The target was a DUF6950 domain-containing protein.

Target sequence: MVKPDLDALNDYIKKMRNVSFQWHTNDCFMFTNNAYKAMYGEGWADDWVGKYTKGGMYLKRDDLRKVFKSNTLQDAIDCKLTRVDHIPPKGALVTCDRARRWVIGEALGISVGTKAIFLGEKGLVSQQIDFITGAWIKA

Starting nanobody sequence: QVQLVESGGGLVQAGGSLRLSCAASGISISDYNMAWYRQDPGKQRALVARISSLGNTDYDDSVKGRFTISRDNAKNTVHLQMNSLKPEDTAVYYCNALDPLRRLNYWGQGTQVTVSS

Here is the predicted structure of the unmutated complex.
């Protein structure tokens, strides 16, 4: 297991909270990929950058099928990171099930302990960790 | 073998109340997100209420203020208190236990709730 630089993650999140309106044009993939760059020196899927059609702040399911040949976001993440079956440590990549409140499906975030940080319409938002739908670590 | 057994459904007049119960065996619900779903004929199951392993709740907008989900980990049971019932609440209600990280998803057999006008 590769250990994340959690101080770098905290500094990244603090920075992003302070400039949140500049990030409303980005998506949850870029937010989480850059969090991984802060923690590990590389993104969790740098080869995806620039390869998909952005749908606001989320990856659209149709782009996953067309670009990544995957039926679900979680299947695509399985190719990049190691899935865990328990409440994840700080720095883990997580998904949450917001499909009924969001038209686009699952969203990506980063665990910070009892909460996870996601990119919302007006900046970063915190969610309780207990409703996440998937979790991955860098092995 | 995991089982979720619902009870407490039945026929009730509009404005009345019902309390649904879900008794679990083969798992400890303390590790699971528990939920109640409803199903109308010809439709997919829809979330009514859920309660996480840590006690955080989430409700469909149509039932907020009328329904309350609760869990009793010691008795391994989950409840749905249904107040101010309306005819549109008529459906089959299912208990659900979900651990999405272990990809464990269990369903009960369902209990009919019928609200007469």
């Amino acid at each position: 297991m590769v250990k994340p630089d959690l101080d770098a993650l905290n500094d990244y999140i603090k920075k992003m909270r302070n400039v949140s309106f500049q990030w409303h044009t980005n998506d949850c993939f870029m937010f989480t990929n850059n969090a991984y760059k802060a923690m590990y020196g590389e993104g969790w899927a740098d080869d995806w950058v620039g390869k998909y059609t952005k749908g606001g702040m989320y990856l659209k399911r149709d782009d996953l099928r067309k670009v990544f040949k995957s039926n679900t976001l979680q299947d695509a993440i399985d190719c990049k990171l190691t899935r865990v079956d328990h409440i994840p440590p700080k720095g883990a990549l997580v998904t949450c099930d917001r499909a009924r409140r969001w038209v686009i499906g699952e969203a990506l975030g980063i665990s910070v302990g009892t909460k996870a940080i996601f990119l919302g319409e007006k900046g970063l938002v915190s969610q309780q960790i207990d409703f996440i739908t998937g979790a991955w670590i860098k092995a | 073998q995991v089982q979720l057994v619902e009870s407490g459904g039945g026929l009730v007049q509009a404005g009345g109340s019902l309390r649904l119960s879900c008794a679990a065996s083969g798992i400890s619900i303390s590790d699971y997100n528990m939920a109640w779903y409803r199903q109308d004929p010809g439709k997919q199951r829809a979330l009514v209420a859920r309660i996480s392993s840590l006690g955080n709740t989430d409700y469909d907008d149509s039932v907020k203020g009328r329904f309350t989900i609760s869990r009793d980990n010691a008795k391994n049971t989950v409840h749905l208190q249904m107040n101010s019932l309306k005819p549109e609440d008529t459906a089959v209600y299912y208990c659900n236990a979900l651990d999405p990280l272990r990809r464990l998803n269990y369903w009960g057999q369902g209990t009919q709730v019928t609200v007469s006008s």

All structures and outcomes below were computed, and none was confirmed by experiment.

## Variant 1

L54G+D58E ranked level with the starting design, which remained the baseline. In the binder's CDR2, Gly54 gave up most of the packing of Leu54 against target Asp130. Asp58 had lacked a stable partner, whereas the longer Glu58 formed a salt bridge with target Arg98 and touched target Phe131. Loss and gain may have cancelled out.

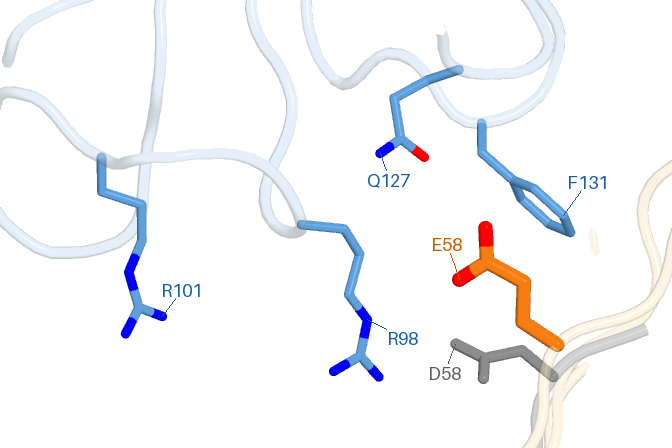
D58E is shown near target Arg98, Arg101, Gln127 and Phe131, with the old side chain gray, the new one orange and target residues blue. These views use one predicted model apiece and draw its polar contacts as dashes; only those that persist from model to model count as bonds in the text.

## Variant 2

L54K came out ahead in the prediction and became the baseline. Like glycine, Lys54 only grazed target Asp130, while binder Asn56 gained a contact with target Gln128. A positive charge near the acidic Asp130 may have suited this site better than leucine, although no salt bridge appeared.

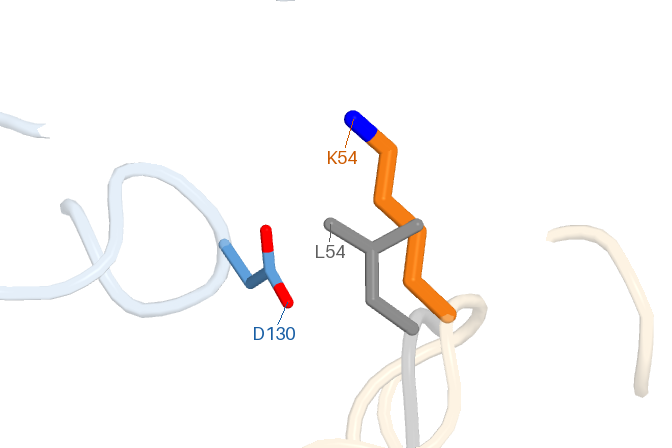
L54K is shown beside target Asp130.

## Variant 3

N56L+D99N ranked higher, and both swaps were carried forward. In CDR2, Asn56 had touched target Gln128 and hydrogen-bonded to target Asp130. Leu56 lost that bond but lay against both residues and target Phe131, plausibly giving the aromatic ring a useful nonpolar neighbor. CDR3 position 99 had no persistent contact before or after, and neither swap was tested alone.

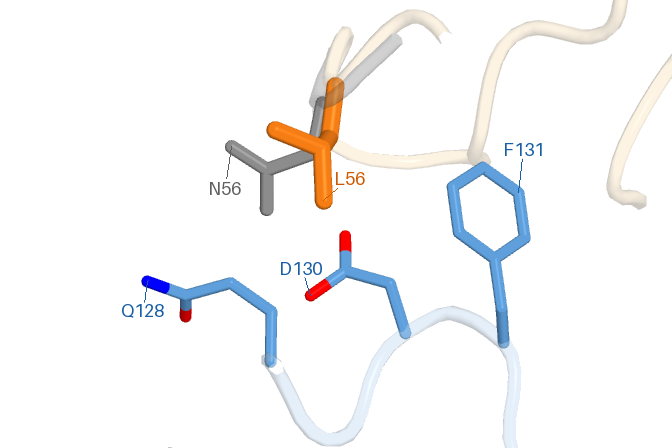
N56L is shown with target Gln128, Asp130 and Phe131.

## Variant 4

Y59W was predicted to be harmless but offered no gain, so the baseline stood. Neither aromatic side chain at this CDR2 position engaged the target consistently.

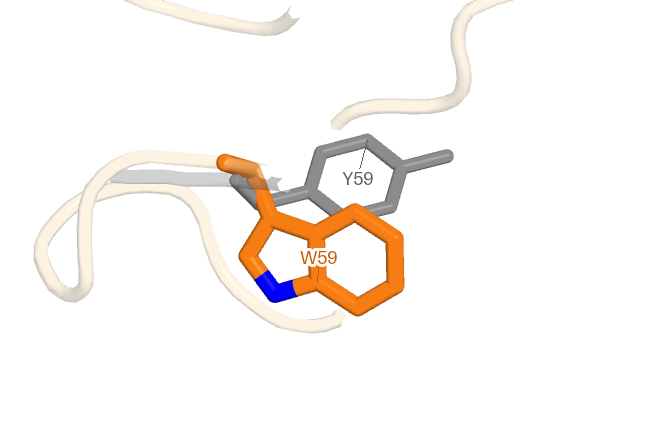
Y59W is shown with no target residue close enough to draw.

## Variant 5

S53T+L56I+P100F ranked far lower and was discarded. In the baseline, binder Ser53 had no stable contact, Leu56 covered target Gln128, Asp130 and Phe131, and Pro100 in CDR3 rested on target Thr133. The variant could not be placed reliably, leaving its contacts unknown. Replacing a compact, rigid proline with phenylalanine may have disturbed CDR3, but the branched Ile56 could also have contributed.

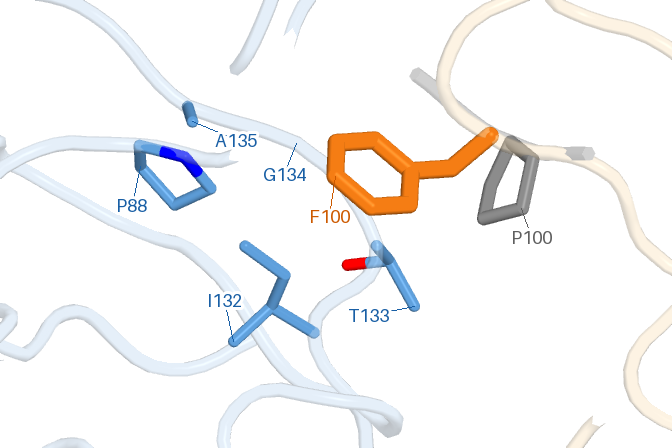
P100F is shown with target Pro88, Ile132, Thr133, Gly134 and Ala135.

## Variant 6

L98F lowered the predicted affinity and was not adopted. This CDR3 position held no lasting contact with either side chain. Nearby, however, binder Leu101 lost target Ile87 and Gly134, and binder Arg102 no longer packed against target Asp85. The bulkier ring may have displaced the loop without adding a contact in return.

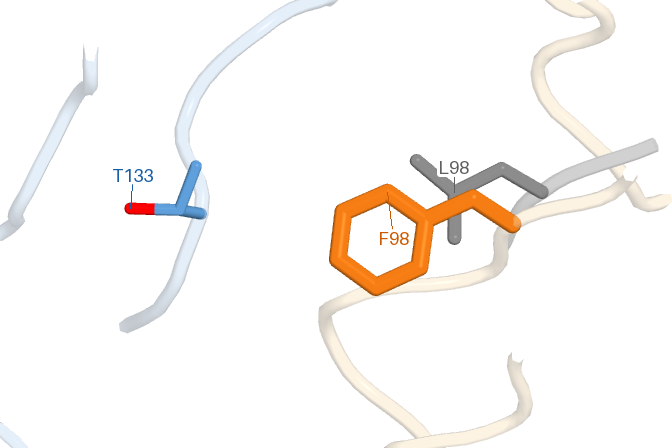
L98F is shown near target Thr133.

## Variant 7

S28T+S53T left the ranking essentially unchanged, and the baseline was retained. Binder positions 28 in CDR1 and 53 in CDR2 had no regular target partner as serine or threonine, so the added methyl groups apparently mattered little.

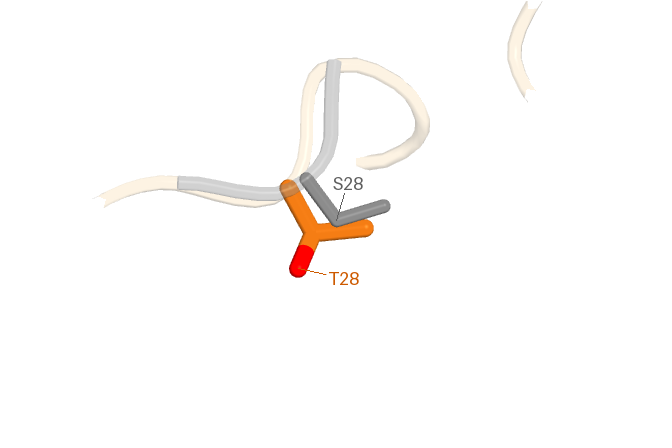
S28T is shown with no target residue in drawing range.

## Variant 8

N33K was predicted to be very harmful and was rejected. In CDR1, Asn33 had hydrogen-bonded to the backbone of target Asp130 while lying against target Phe131. Lys33 still touched Phe131 but bonded to that residue's backbone instead. Binder Leu56 also lost target Asp130, and binder Asp58 lost a contact with target Phe131. The short, neutral amide probably fitted a spacing that the long, charged lysine could not.

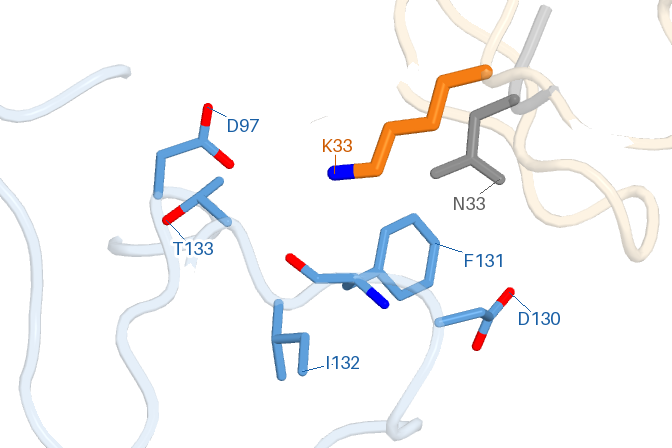
N33K is shown with target Asp97, Asp130, Phe131, Ile132 and Thr133.

## Variant 9

S53T+L98F came out behind in the prediction and was set aside. Binder position 53 still had no stable contact, and Phe98 only brushed target Thr133. As with L98F alone, packing was lost between binder Leu101 and target Ile87 and between binder Arg102 and target Asp85, again suggesting a disturbed CDR3.

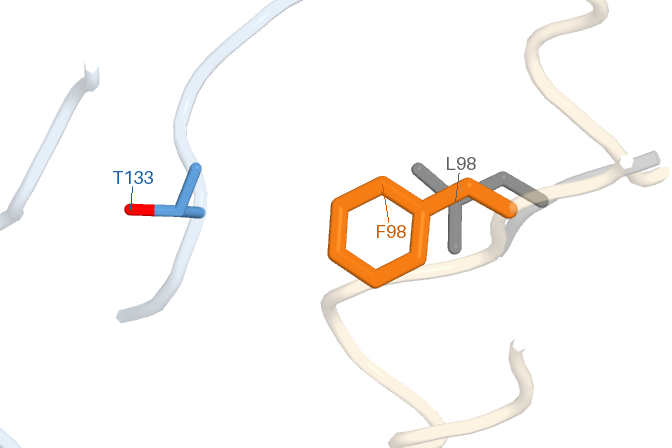
L98F is shown beside target Thr133.

## Variant 10

With N33R+L101N, predicted affinity was far lower, and neither swap was kept. Binder Arg33 stayed against target Phe131 but traded the backbone bond to target Asp130 for a salt bridge with target Asp97. Binder Leu101 had contacted target Asp85, His86, Ile87, Ile132 and Gly134, whereas the polar Asn101 retained only the first two.

The pose shifted, with binder Ser52 losing its hydrogen bond and packing to target Asp130, and binder Arg102 its packing to target Asp85. New contacts from binder Arg50 to target Gln127 and binder Leu98 to target Thr133 evidently did not compensate. Either swap could have driven the decline.

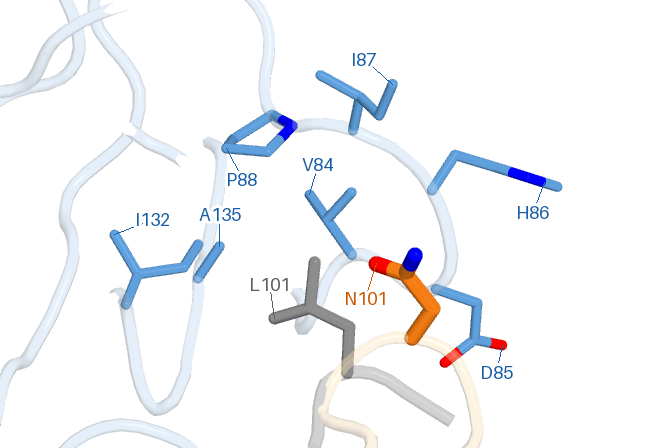
L101N is shown among target residues including Asp85, His86, Ile87 and Ile132.

## Variant 11

S28T alone was neutral in the prediction and was not retained. Neither side chain at this CDR1 position held the target, and binder Asp58 lost its contact with target Phe131 at no apparent cost.

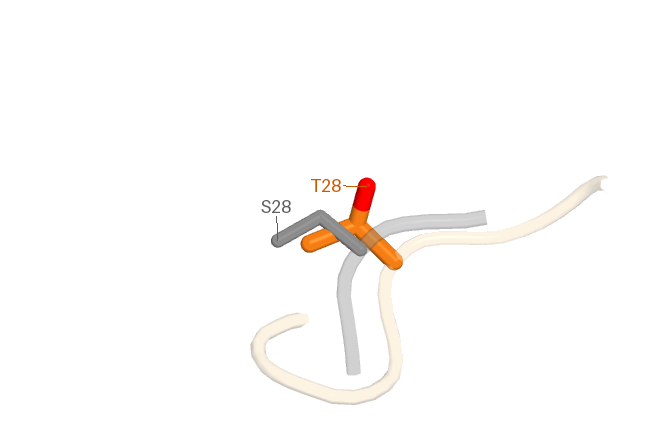
S28T is shown without target residues, none being near enough.

## Variant 12

Y59W+L98F+N105D was predicted to be helpful and became the baseline. Unlike Leu98, binder Phe98 now packed against target Phe131, while binder Asp58 lost its packing there. Binder positions 59 and 105, the latter in CDR3, had no stable contacts before or after.

The pairing of aromatic rings may have helped, but Y59W alone had been neutral and L98F had twice ranked lower. The accompanying swaps may have let Phe98 settle differently, or N105D, never tested alone, may have contributed independently.

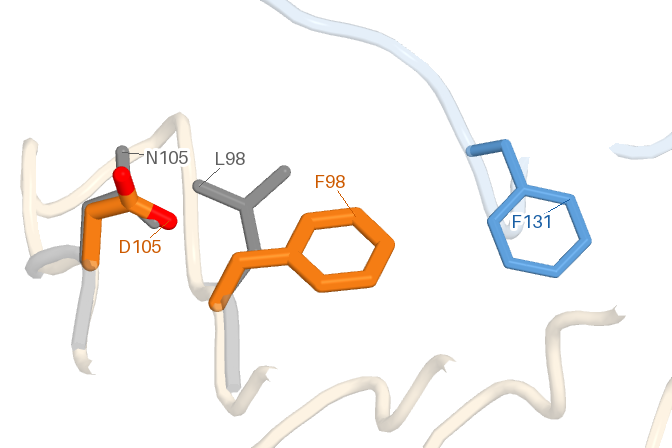
L98F and N105D are shown with target Phe131.

## Variant 13

L56Y ranked about even with the baseline, which kept its leucine. Binder Tyr56 preserved the packing against target Gln128 and Phe131 but not Asp130. This suggested that either an aliphatic or an aromatic side chain could cover the patch.

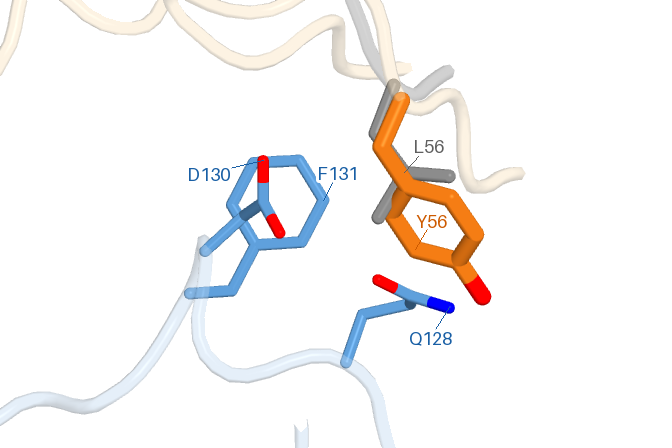
L56Y is shown with target Gln128, Asp130 and Phe131.

## Variant 14

N33P+L56I+D58N fell far behind in the prediction and was dropped. No dependable pose emerged. Proline could not have supplied the side-chain hydrogen bond available from binder Asn33, which had bonded to the backbone of target Asp130. Isoleucine may also have altered the packing at binder position 56, whereas binder Asp58 had only skimmed target Phe131. The effects could not be separated.

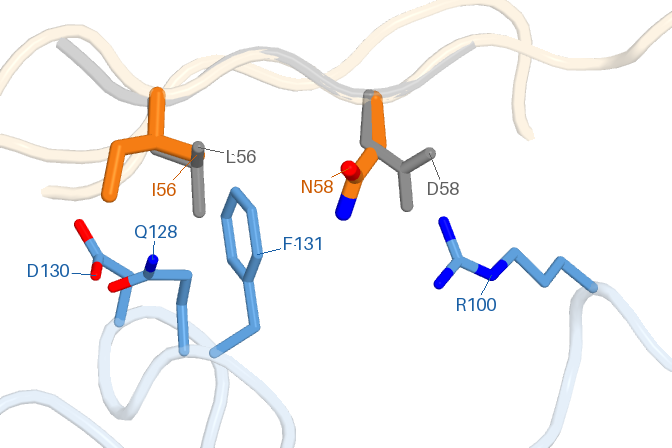
L56I and D58N are shown laid onto the baseline pose, near target Arg100, Gln128, Asp130 and Phe131.

## Variant 15

N33F+R103F ranked much lower, leaving the baseline in place. Replacing Arg103 in CDR3 removed a positive charge close to target Arg83, but replacing binder Asn33 removed a hydrogen-bonding partner for target Asp130. The variant had no reliable placement. Loss of Asn33 was a plausible cause, given the other swaps there, although R103F was not isolated.

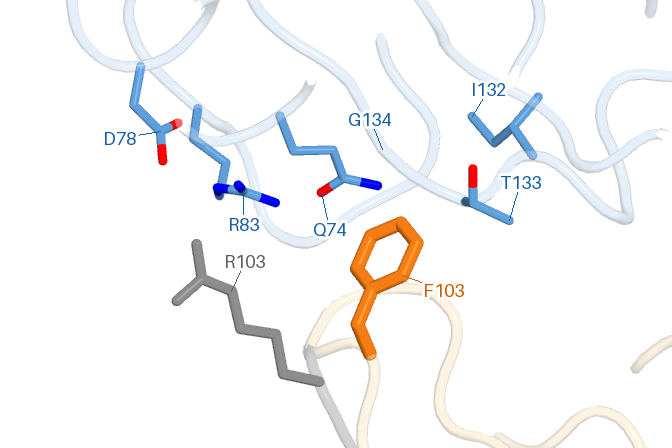
R103F is shown laid onto the baseline pose, near target residues including Asp78, Arg83 and Thr133.

## Final design and interface requirements

The best design was variant 12, carrying L54K+N56L+Y59W+L98F+D99N+N105D. It ranked far above the start, and its interface was predicted with moderate confidence.

Final sequence: QVQLVESGGGLVQAGGSLRLSCAASGISISDYNMAWYRQDPGKQRALVARISSKGLTDWDDSVKGRFTISRDNAKNTVHLQMNSLKPEDTAVYYCNAFNPLRRLDYWGQGTQVTVSS

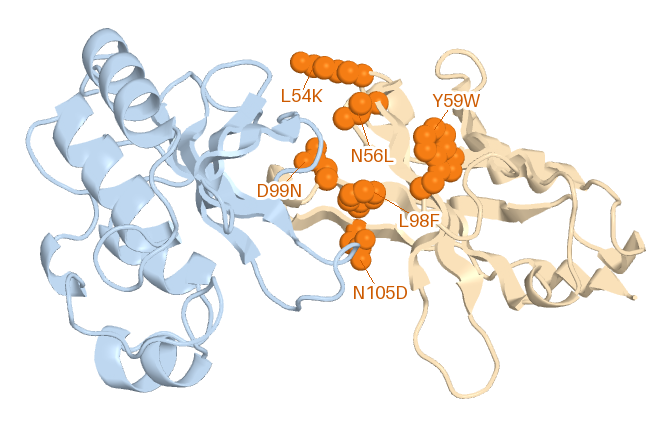
The final complex is shown with the target pale blue, the binder pale orange and side chains that differ from the start as orange spheres.

The predictions favored a binder that engaged two target loop segments. At target Asp130 and Phe131, short polar side chains, binder Asn33 and Ser52, supplied hydrogen bonds. Binder Leu56, Phe98 and Arg50 packed around Phe131, with Arg50 also forming a salt bridge to target Asp97. Lysine was preferred to leucine at binder position 54, and leucine or tyrosine served at 56, but Phe98 was favored only alongside Y59W and N105D.

At the second segment, target Asp85 to Ile87, the hydrophobic binder Leu101 bridged across to target Ile132 and Gly134. It was flanked by binder Pro100 on target Thr133 and binder Arg102 on target Asp85.

The predictions argued most strongly against replacing binder Asn33, since every variant that did so ranked far lower. A bulky residue at binder position 100, a polar one at 101 and isoleucine at 56 were also disfavored, though only in combinations. Conservative swaps away from the contacts offered no predicted gain by themselves.